The surface this binder covers on corrinoid adenosyltransferase is a patchwork of helices, short strands and loops, with aromatic and aliphatic side chains lying among charged ones.

The target sequence: MISTKRGDDGKTYTIDGERVFKDDIRIEFYGELDELISFLGFVKHEIRGEEGAILEDIQRDLFRIFGNLSSSNAKKLEREHVERITELVKRYEKKVNISGFVLPGSTRTSALLDISRAIARRVERRFVTLFKEKKADDVVLAYLNRLSDLFFVMARYLEKEGFRRVESSERS

The starting design, a 78-residue minibinder: HRELTDEEREYVDDLLQQLLDLFREYSGDDPEKARELREIVRKILEALEDYDDEDYADVALIARPIGRILEADEADNN

This is the structural model for those sequences.
Amino acid sequence: MISTKRGDDGKTYTIDGERVFKDDIRIEFYGELDELISFLGFVKHEIRGEEGAILEDIQRDLFRIFGNLSSSNAKKLEREHVERITELVKRYEKKVNISGFVLPGSTRTSALLDISRAIARRVERRFVTLFKEKKADDVVLAYLNRLSDLFFVMARYLEKEGFRRVESSERS
Amino acid sequence: HRELTDEEREYVDDLLQQLLDLFREYSGDDPEKARELREIVRKILEALEDYDDEDYADVALIARPIGRILEADEADNN
């Protein structure tokens, strides 16, 4: 069989098997969504305990977004996922006191979450473009919007946890 | 190894065609089809693991999302 010279025409496939140009908004979104999921894989191992487990749950929620983008009967992100992340935002908001200036990335772990937030905001902007051009899933849009809020408040929480532990160790 | 051989490219192209054909009819409640799809995804990603072939980078961009869908569906079954 002669090699097909895949990619010579600047095209690729969607997950539904549609042949599209490589700069199709869906292809760009797949890549950016996968980047976020992969980065959270790194971050969750830097942040252990409950917050790491939360990040793993978020990865699984993000996996479902590919289902929302497919025409298959794969499982999808649903309203209850939005509700769960909304409750997480509220929980962390109660734990933080954001008064005065907020300097992103004051600790290693908060820096990773502030980067995660920046990536999530880029993923959200790409999804908004997809939403406006085609039919989109308003559940996905709501989830991505709340996700950046969660990363923000969780970063602030972990800054206080890290700072508090250092002060406790130093005594006197 | 930077590039796939012609034989490896044919292997990956065949797997990709199989993947897309099967995924088109996939349902989240079909564990036999999910197992079949997972195996195809695994083979594609394994074949691409150590290679930096720009023409085939997009194959992983399709196989990986399908794999993630399958993983999410399996989590619900446990």

Every structure and outcome here is computed, with nothing measured in a lab.

At the outset, the binder's third helix lies against the target's Tyr30, Asp34, Phe63 and Phe66. Its first helix meets target Tyr13 and Ile15, and the loop after that helix forms backbone hydrogen bonds with target Asn73. Each round mutates the current lead, the best design up to that point.

Round one is p.Pro65Ala, at a third-helix proline that rests against target Phe66. The computed result is much tighter binding, and the mutation is kept. Ala65 still touches Phe66, while binder Leu61 now settles against target Gly31 and Asp34. The salt bridge to target Lys22 passes from binder Asp58 to Asp55. Proline cannot donate a backbone hydrogen bond and tends to bend a helix, so alanine probably lets this one sit more snugly.

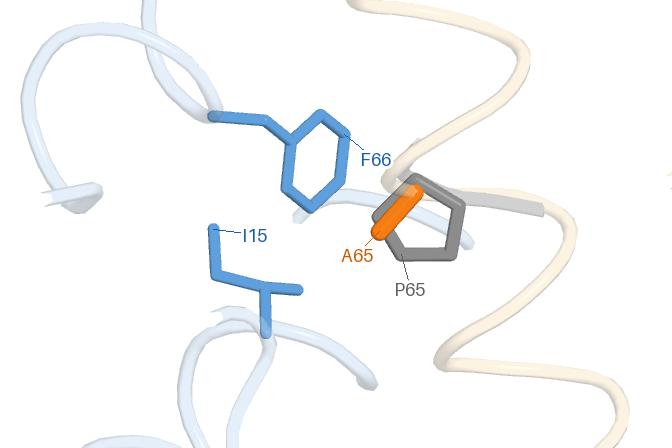
The p.Pro65Ala site, with the old side chain in gray, the new one in orange, and target Ile15 and Phe66 in blue. Only one of the repeated predictions is pictured each time, with dashes for its possible hydrogen bonds; the text follows the consensus of the predictions, so the two can differ.

Round two, p.Phe23Val, replaces a first-helix ring that touches target Ile15, Ser70 and Ser72. This binder is predicted to underperform the current lead, so Phe23 stays. Valine only grazes Ile15 and Ser72, and packing is lost elsewhere too, including between binder Leu20 and target Ile15. It seems too short to fill the space the ring occupied.

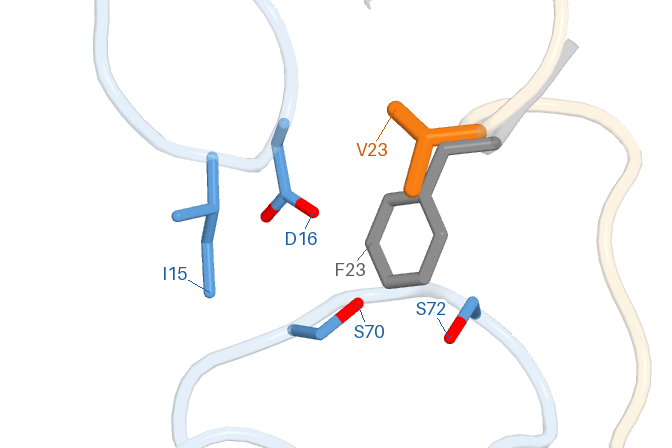
The p.Phe23Val site beside target Ile15, Asp16, Ser70 and Ser72.

Round three tries p.Arg68Tyr in the third helix. The arginine forms a salt bridge with target Asp34 and lies along target Ile37, Phe63 and Phe66. The modeled complex suggests that the mutation tightens binding, and it joins the current lead. Tyr68 hydrogen-bonds to Asp34 and keeps the same hydrophobic neighbors. Its ring likely suits that greasy patch better than a flexible, charged side chain, while its hydroxyl still gives the acid a partner.

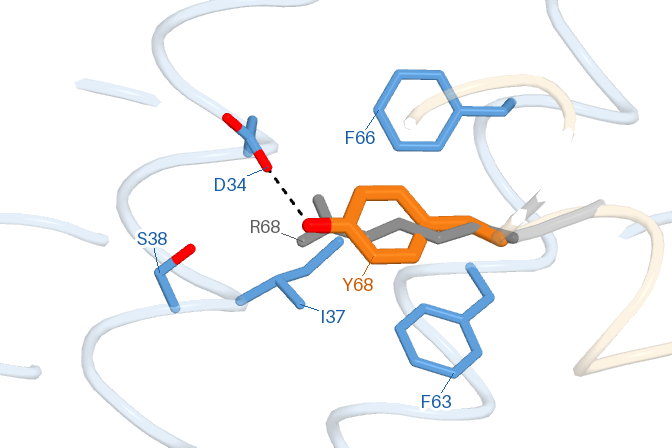
The p.Arg68Tyr site among target Asp34, Ile37, Phe63 and Phe66.

Round four makes p.Glu25Ser, at a first-helix position with no lasting target contact. Predicted affinity stays as it is, and so does the current lead. Serine finds no steady partner either, which probably explains the indifference.

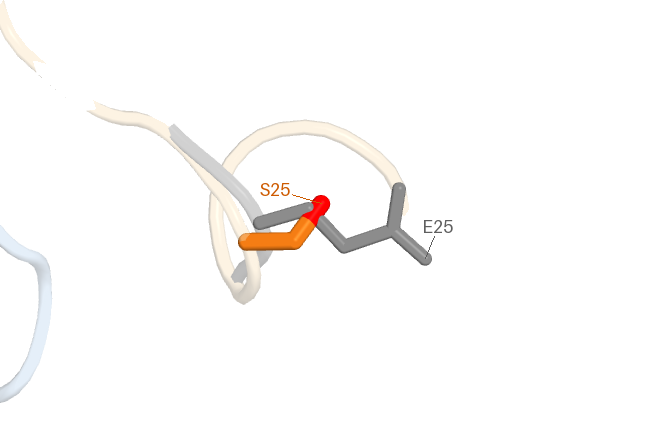
The p.Glu25Ser site, with no target residue near enough to draw.

In round five, p.Asp29Glu lengthens a loop residue that has no consistent contact with the target. The variant is expected to bind about as well and is not kept. Glu29 does reach target Lys75 to form a salt bridge. Such pairs often earn little at a protein surface, where water competes for both charges, and that may be the case here.

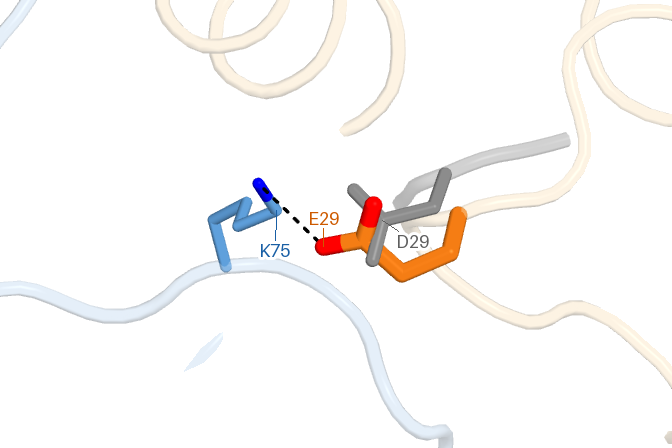
The p.Asp29Glu site with target Lys75.

Round six pairs p.Gly28Ser with p.Ile69Leu. The loop glycine shares a backbone hydrogen bond with target Asn73, and the third-helix isoleucine touches target Phe66 and Gly67. The predicted effect on binding is neutral, so neither is carried forward. Both new residues keep the old contacts. Ser28 adds another hydrogen bond to the Asn73 backbone and meets target Ala74 and Lys75, while Leu69 also reaches Ala74. The added contacts bring no evident benefit, though opposing effects could be hidden within the pair.

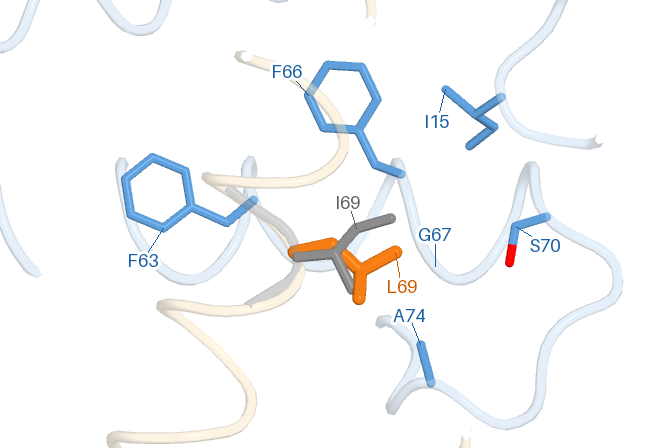
The p.Ile69Leu site, with target residues including Phe66, Gly67 and Ala74.

Round seven is p.Asp55Glu. In the current lead, this third-helix aspartate sits against target Lys5 and Arg6 and forms a salt bridge with target Lys22. Computed binding is essentially unaltered, and Asp55 stays. The glutamate gives up those contacts and ends up near the like charge of target Asp8. That looks unfavorable, so the even result suggests that this part of the interface bears little load.

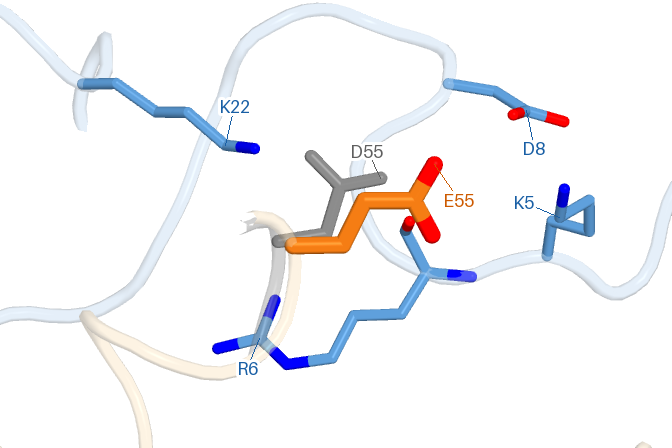
The p.Asp55Glu site near target Lys5, Arg6, Asp8 and Lys22.

Round eight, p.Asn77Trp, alters a residue at the end of the third helix that hydrogen-bonds to target Lys75. In the prediction, this binder performs like the current lead and does not replace it. Tryptophan merely brushes Lys75, apparently finding no pocket for its large ring.

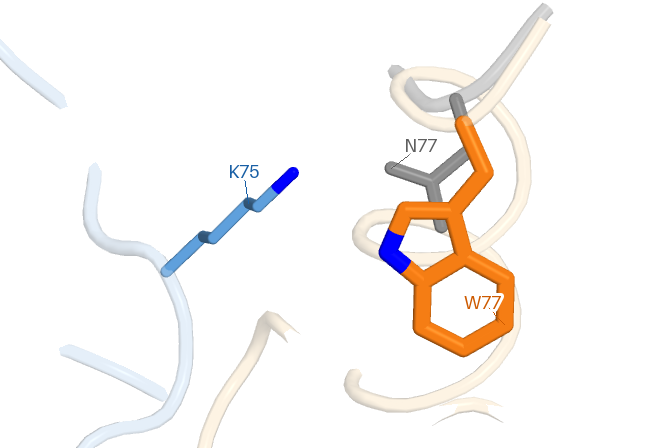
The p.Asn77Trp site next to target Lys75.

Round nine combines p.Gly28Ala and p.Ile62Val. The glycine has its backbone bond to target Asn73, while the third-helix isoleucine contacts target Thr14, Ile15 and Tyr30. The model suggests tighter binding, and both mutations enter the current lead. Ala28 keeps the backbone bond and adds packing against target Ala74 and Lys75. Val62 lets go of Thr14 but holds Ile15 and Tyr30, and binder Tyr26 gains contact with target Ser72. Alanine may steady the loop, or the smaller valine may ease the helix's fit. Neither is tested alone, so the credit belongs to the pair.

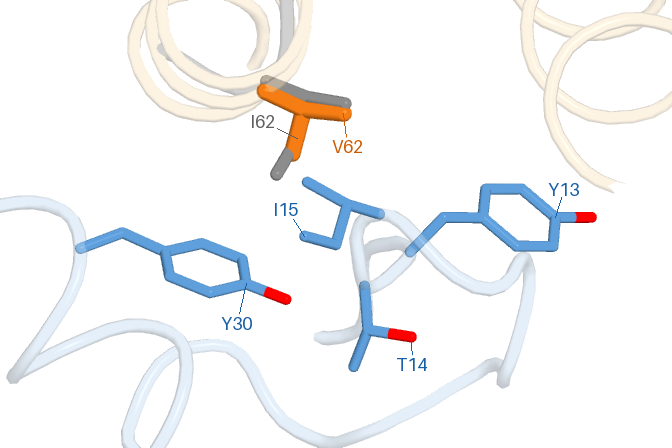
The p.Ile62Val site with target Tyr13, Thr14, Ile15 and Tyr30.

Round ten makes p.Ala65Thr and p.Tyr68Leu together. The alanine touches target Phe66, and the tyrosine bonds to target Asp34 while lying against target Ile37, Phe63 and Phe66. Predicted affinity weakens sharply, and both are dropped. Leu68 keeps the phenylalanines but loses Asp34 and Ile37. Thr65 reaches target Ile15 and Tyr30 as well as Phe66. Elsewhere, the first helix gains contacts with target Ile2, and binder Asp76 loses its salt bridge to target Lys75. The missing tyrosine, crowding by the branched threonine, or both could be responsible.

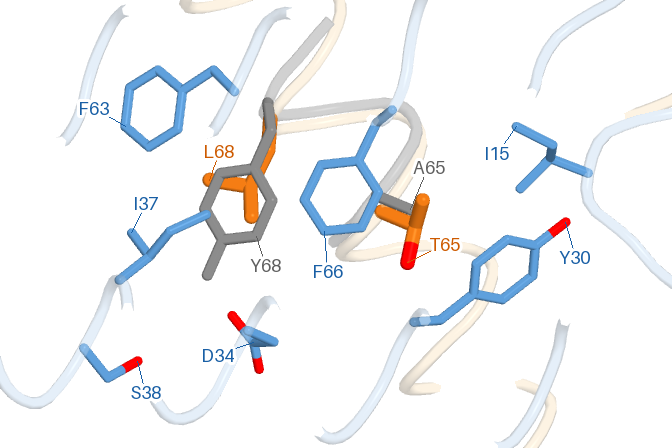
The p.Tyr68Leu and p.Ala65Thr sites, with target residues including Ile15, Tyr30, Asp34, Ile37, Phe63 and Phe66.

Round eleven tries p.Arg9Lys, at a first-helix residue without a stable partner on the target. The variant is predicted to bind about as well, and Arg9 remains. Lysine also makes no lasting contact, so trading one positive charge for another presumably changes little that the target can sense.

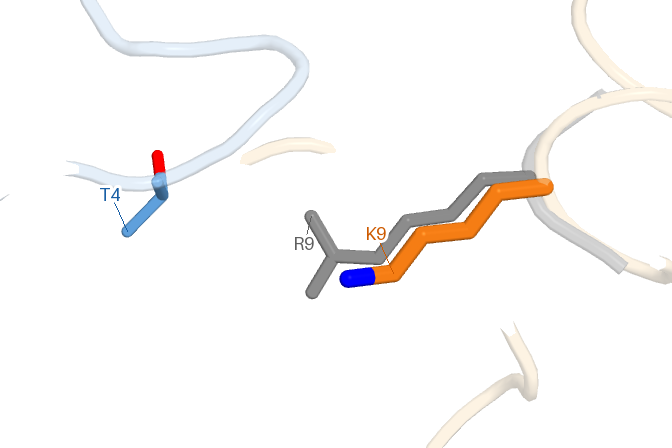
The p.Arg9Lys site with target Thr4.

Round twelve is p.Leu61Phe, where the third-helix leucine lies over target Tyr30, Gly31 and Asp34. The computed outlook for binding is strongly negative, so Leu61 stays. Of those partners, phenylalanine retains only Asp34, and the binder's salt bridges to target Lys22 and Lys75 also disappear. With no side chain at target Gly31, leucine can nestle close to the target's helix. A rigid ring probably cannot fit the same hollow and shifts the binder.

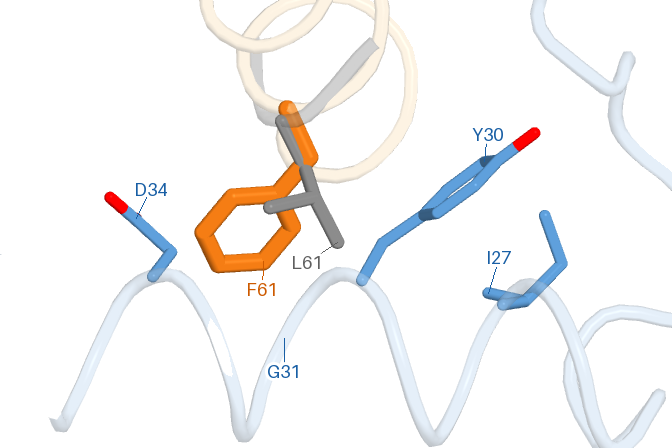
The p.Leu61Phe site beside target Ile27, Tyr30, Gly31 and Asp34.

Round thirteen, p.Ser27Ala, changes a binder loop residue that only skims target Asn73. Binding is computed to be about the same, and the current lead stands. Alanine touches Asn73 just as lightly, and binder Tyr26 loses contact with target Ser72. The serine hydroxyl appears to contribute little.

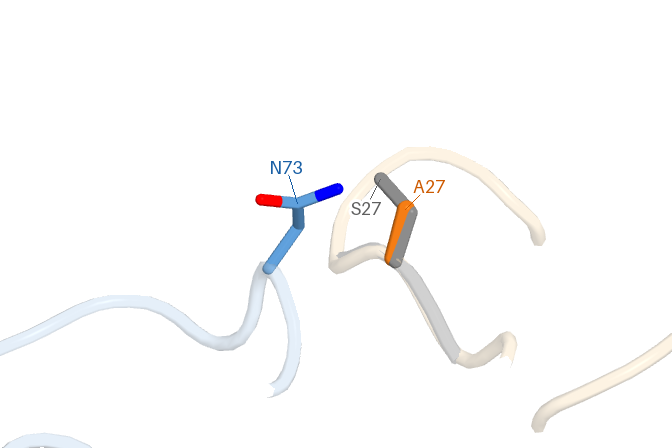
The p.Ser27Ala site with target Asn73.

In round fourteen, p.Tyr26Phe removes the hydroxyl from a loop residue that touches target Ser72 and Ala74 and bonds through its backbone to target Asn73. The modeled binder performs like the current lead, so Tyr26 is retained. Phe26 keeps the backbone bond and the Ala74 contact. Other contacts reshuffle: target Lys75, for example, gains binder Asp29 and loses binder Asp73. The hydroxyl seems dispensable, perhaps because the hydrogen bond here comes from the backbone.

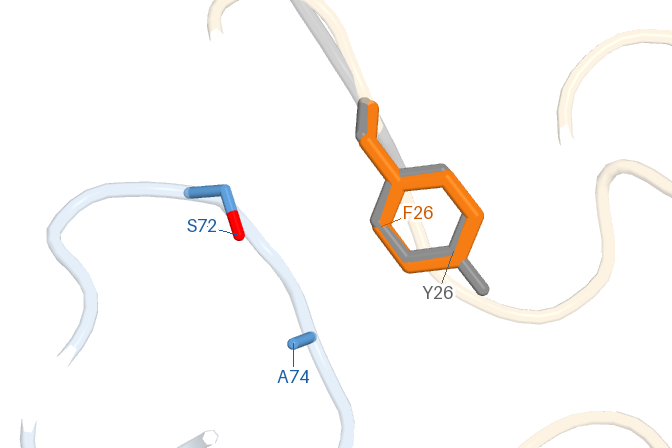
The p.Tyr26Phe site near target Ser72 and Ala74.

Round fifteen makes p.Asp13Glu in the first helix, where the aspartate now has only glancing contact with target Thr4. The modeled complex suggests no real change in binding, and the mutation is left behind. Glu13 forms a salt bridge with target Arg6, while binder Asp76 loses its own with target Lys75. The changes may cancel, or both may be minor.

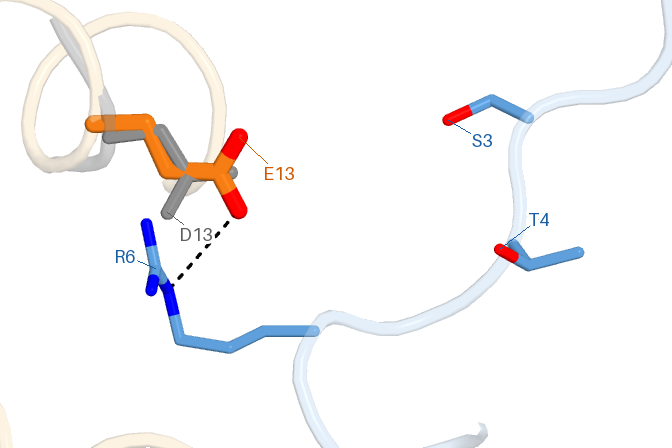
The p.Asp13Glu site with target Ser3, Thr4 and Arg6.

Round sixteen, p.Ser27Met, returns to the loop serine that lightly touches target Asn73. Predicted affinity weakens, and Ser27 stays. Methionine makes fuller contact with Asn73, but elsewhere like charges draw together: binder Arg9 with target Lys5, and binder Asp55 with target Asp8. Since alanine is tolerated here, added bulk is a likelier cause than the lost hydroxyl, though the contacts do not settle it.

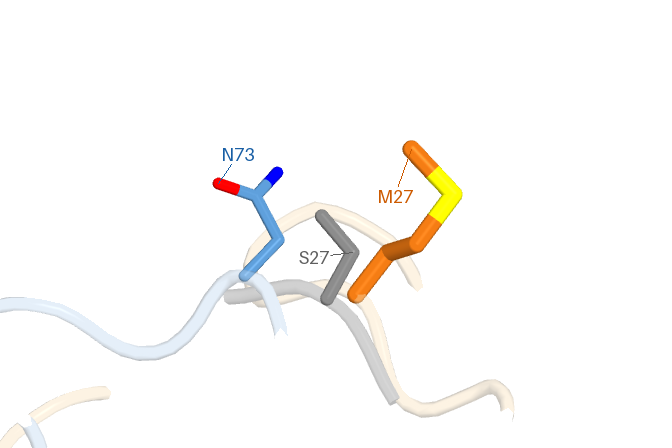
The p.Ser27Met site beside target Asn73.

The best design overall is the one from round nine, carrying p.Gly28Ala, p.Ile62Val, p.Pro65Ala and p.Arg68Tyr. It is predicted to bind far better than the starting design, and its interface is modeled with confidence.

Its sequence: HRELTDEEREYVDDLLQQLLDLFREYSADDPEKARELREIVRKILEALEDYDDEDYADVALVARAIGYILEADEADNN

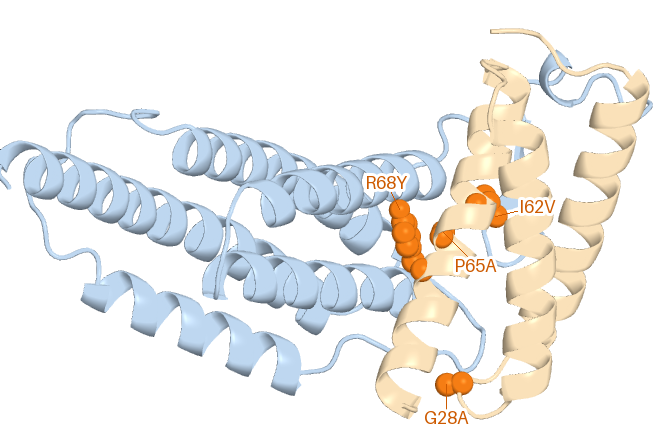
The whole final complex, with the target in pale blue, the binder in pale orange, and side chains that differ from the start as orange spheres.

For this target, the predictions favor a regular third helix with closely fitted hydrophobic side chains. That means a small alanine at binder position 65 against target Phe66, and leucine at 61 over target Gly31. At binder position 68, tyrosine both covers the patch of target Ile37, Phe63 and Phe66 and hydrogen-bonds to target Asp34. In the first helix, they favor a large ring at position 23, reaching target Ile15, Ser70 and Ser72. The binder's loop does well with a small residue at 27 and its backbone paired with target Asn73, and binder Ala28 and Val62 are favored as a pair.

The predictions argue against proline at binder position 65, valine at 23, phenylalanine at 61, methionine at 27, and threonine at 65 combined with leucine at 68. New salt bridges around the rim make little predicted difference, so the fit of the central side chains deserves attention first.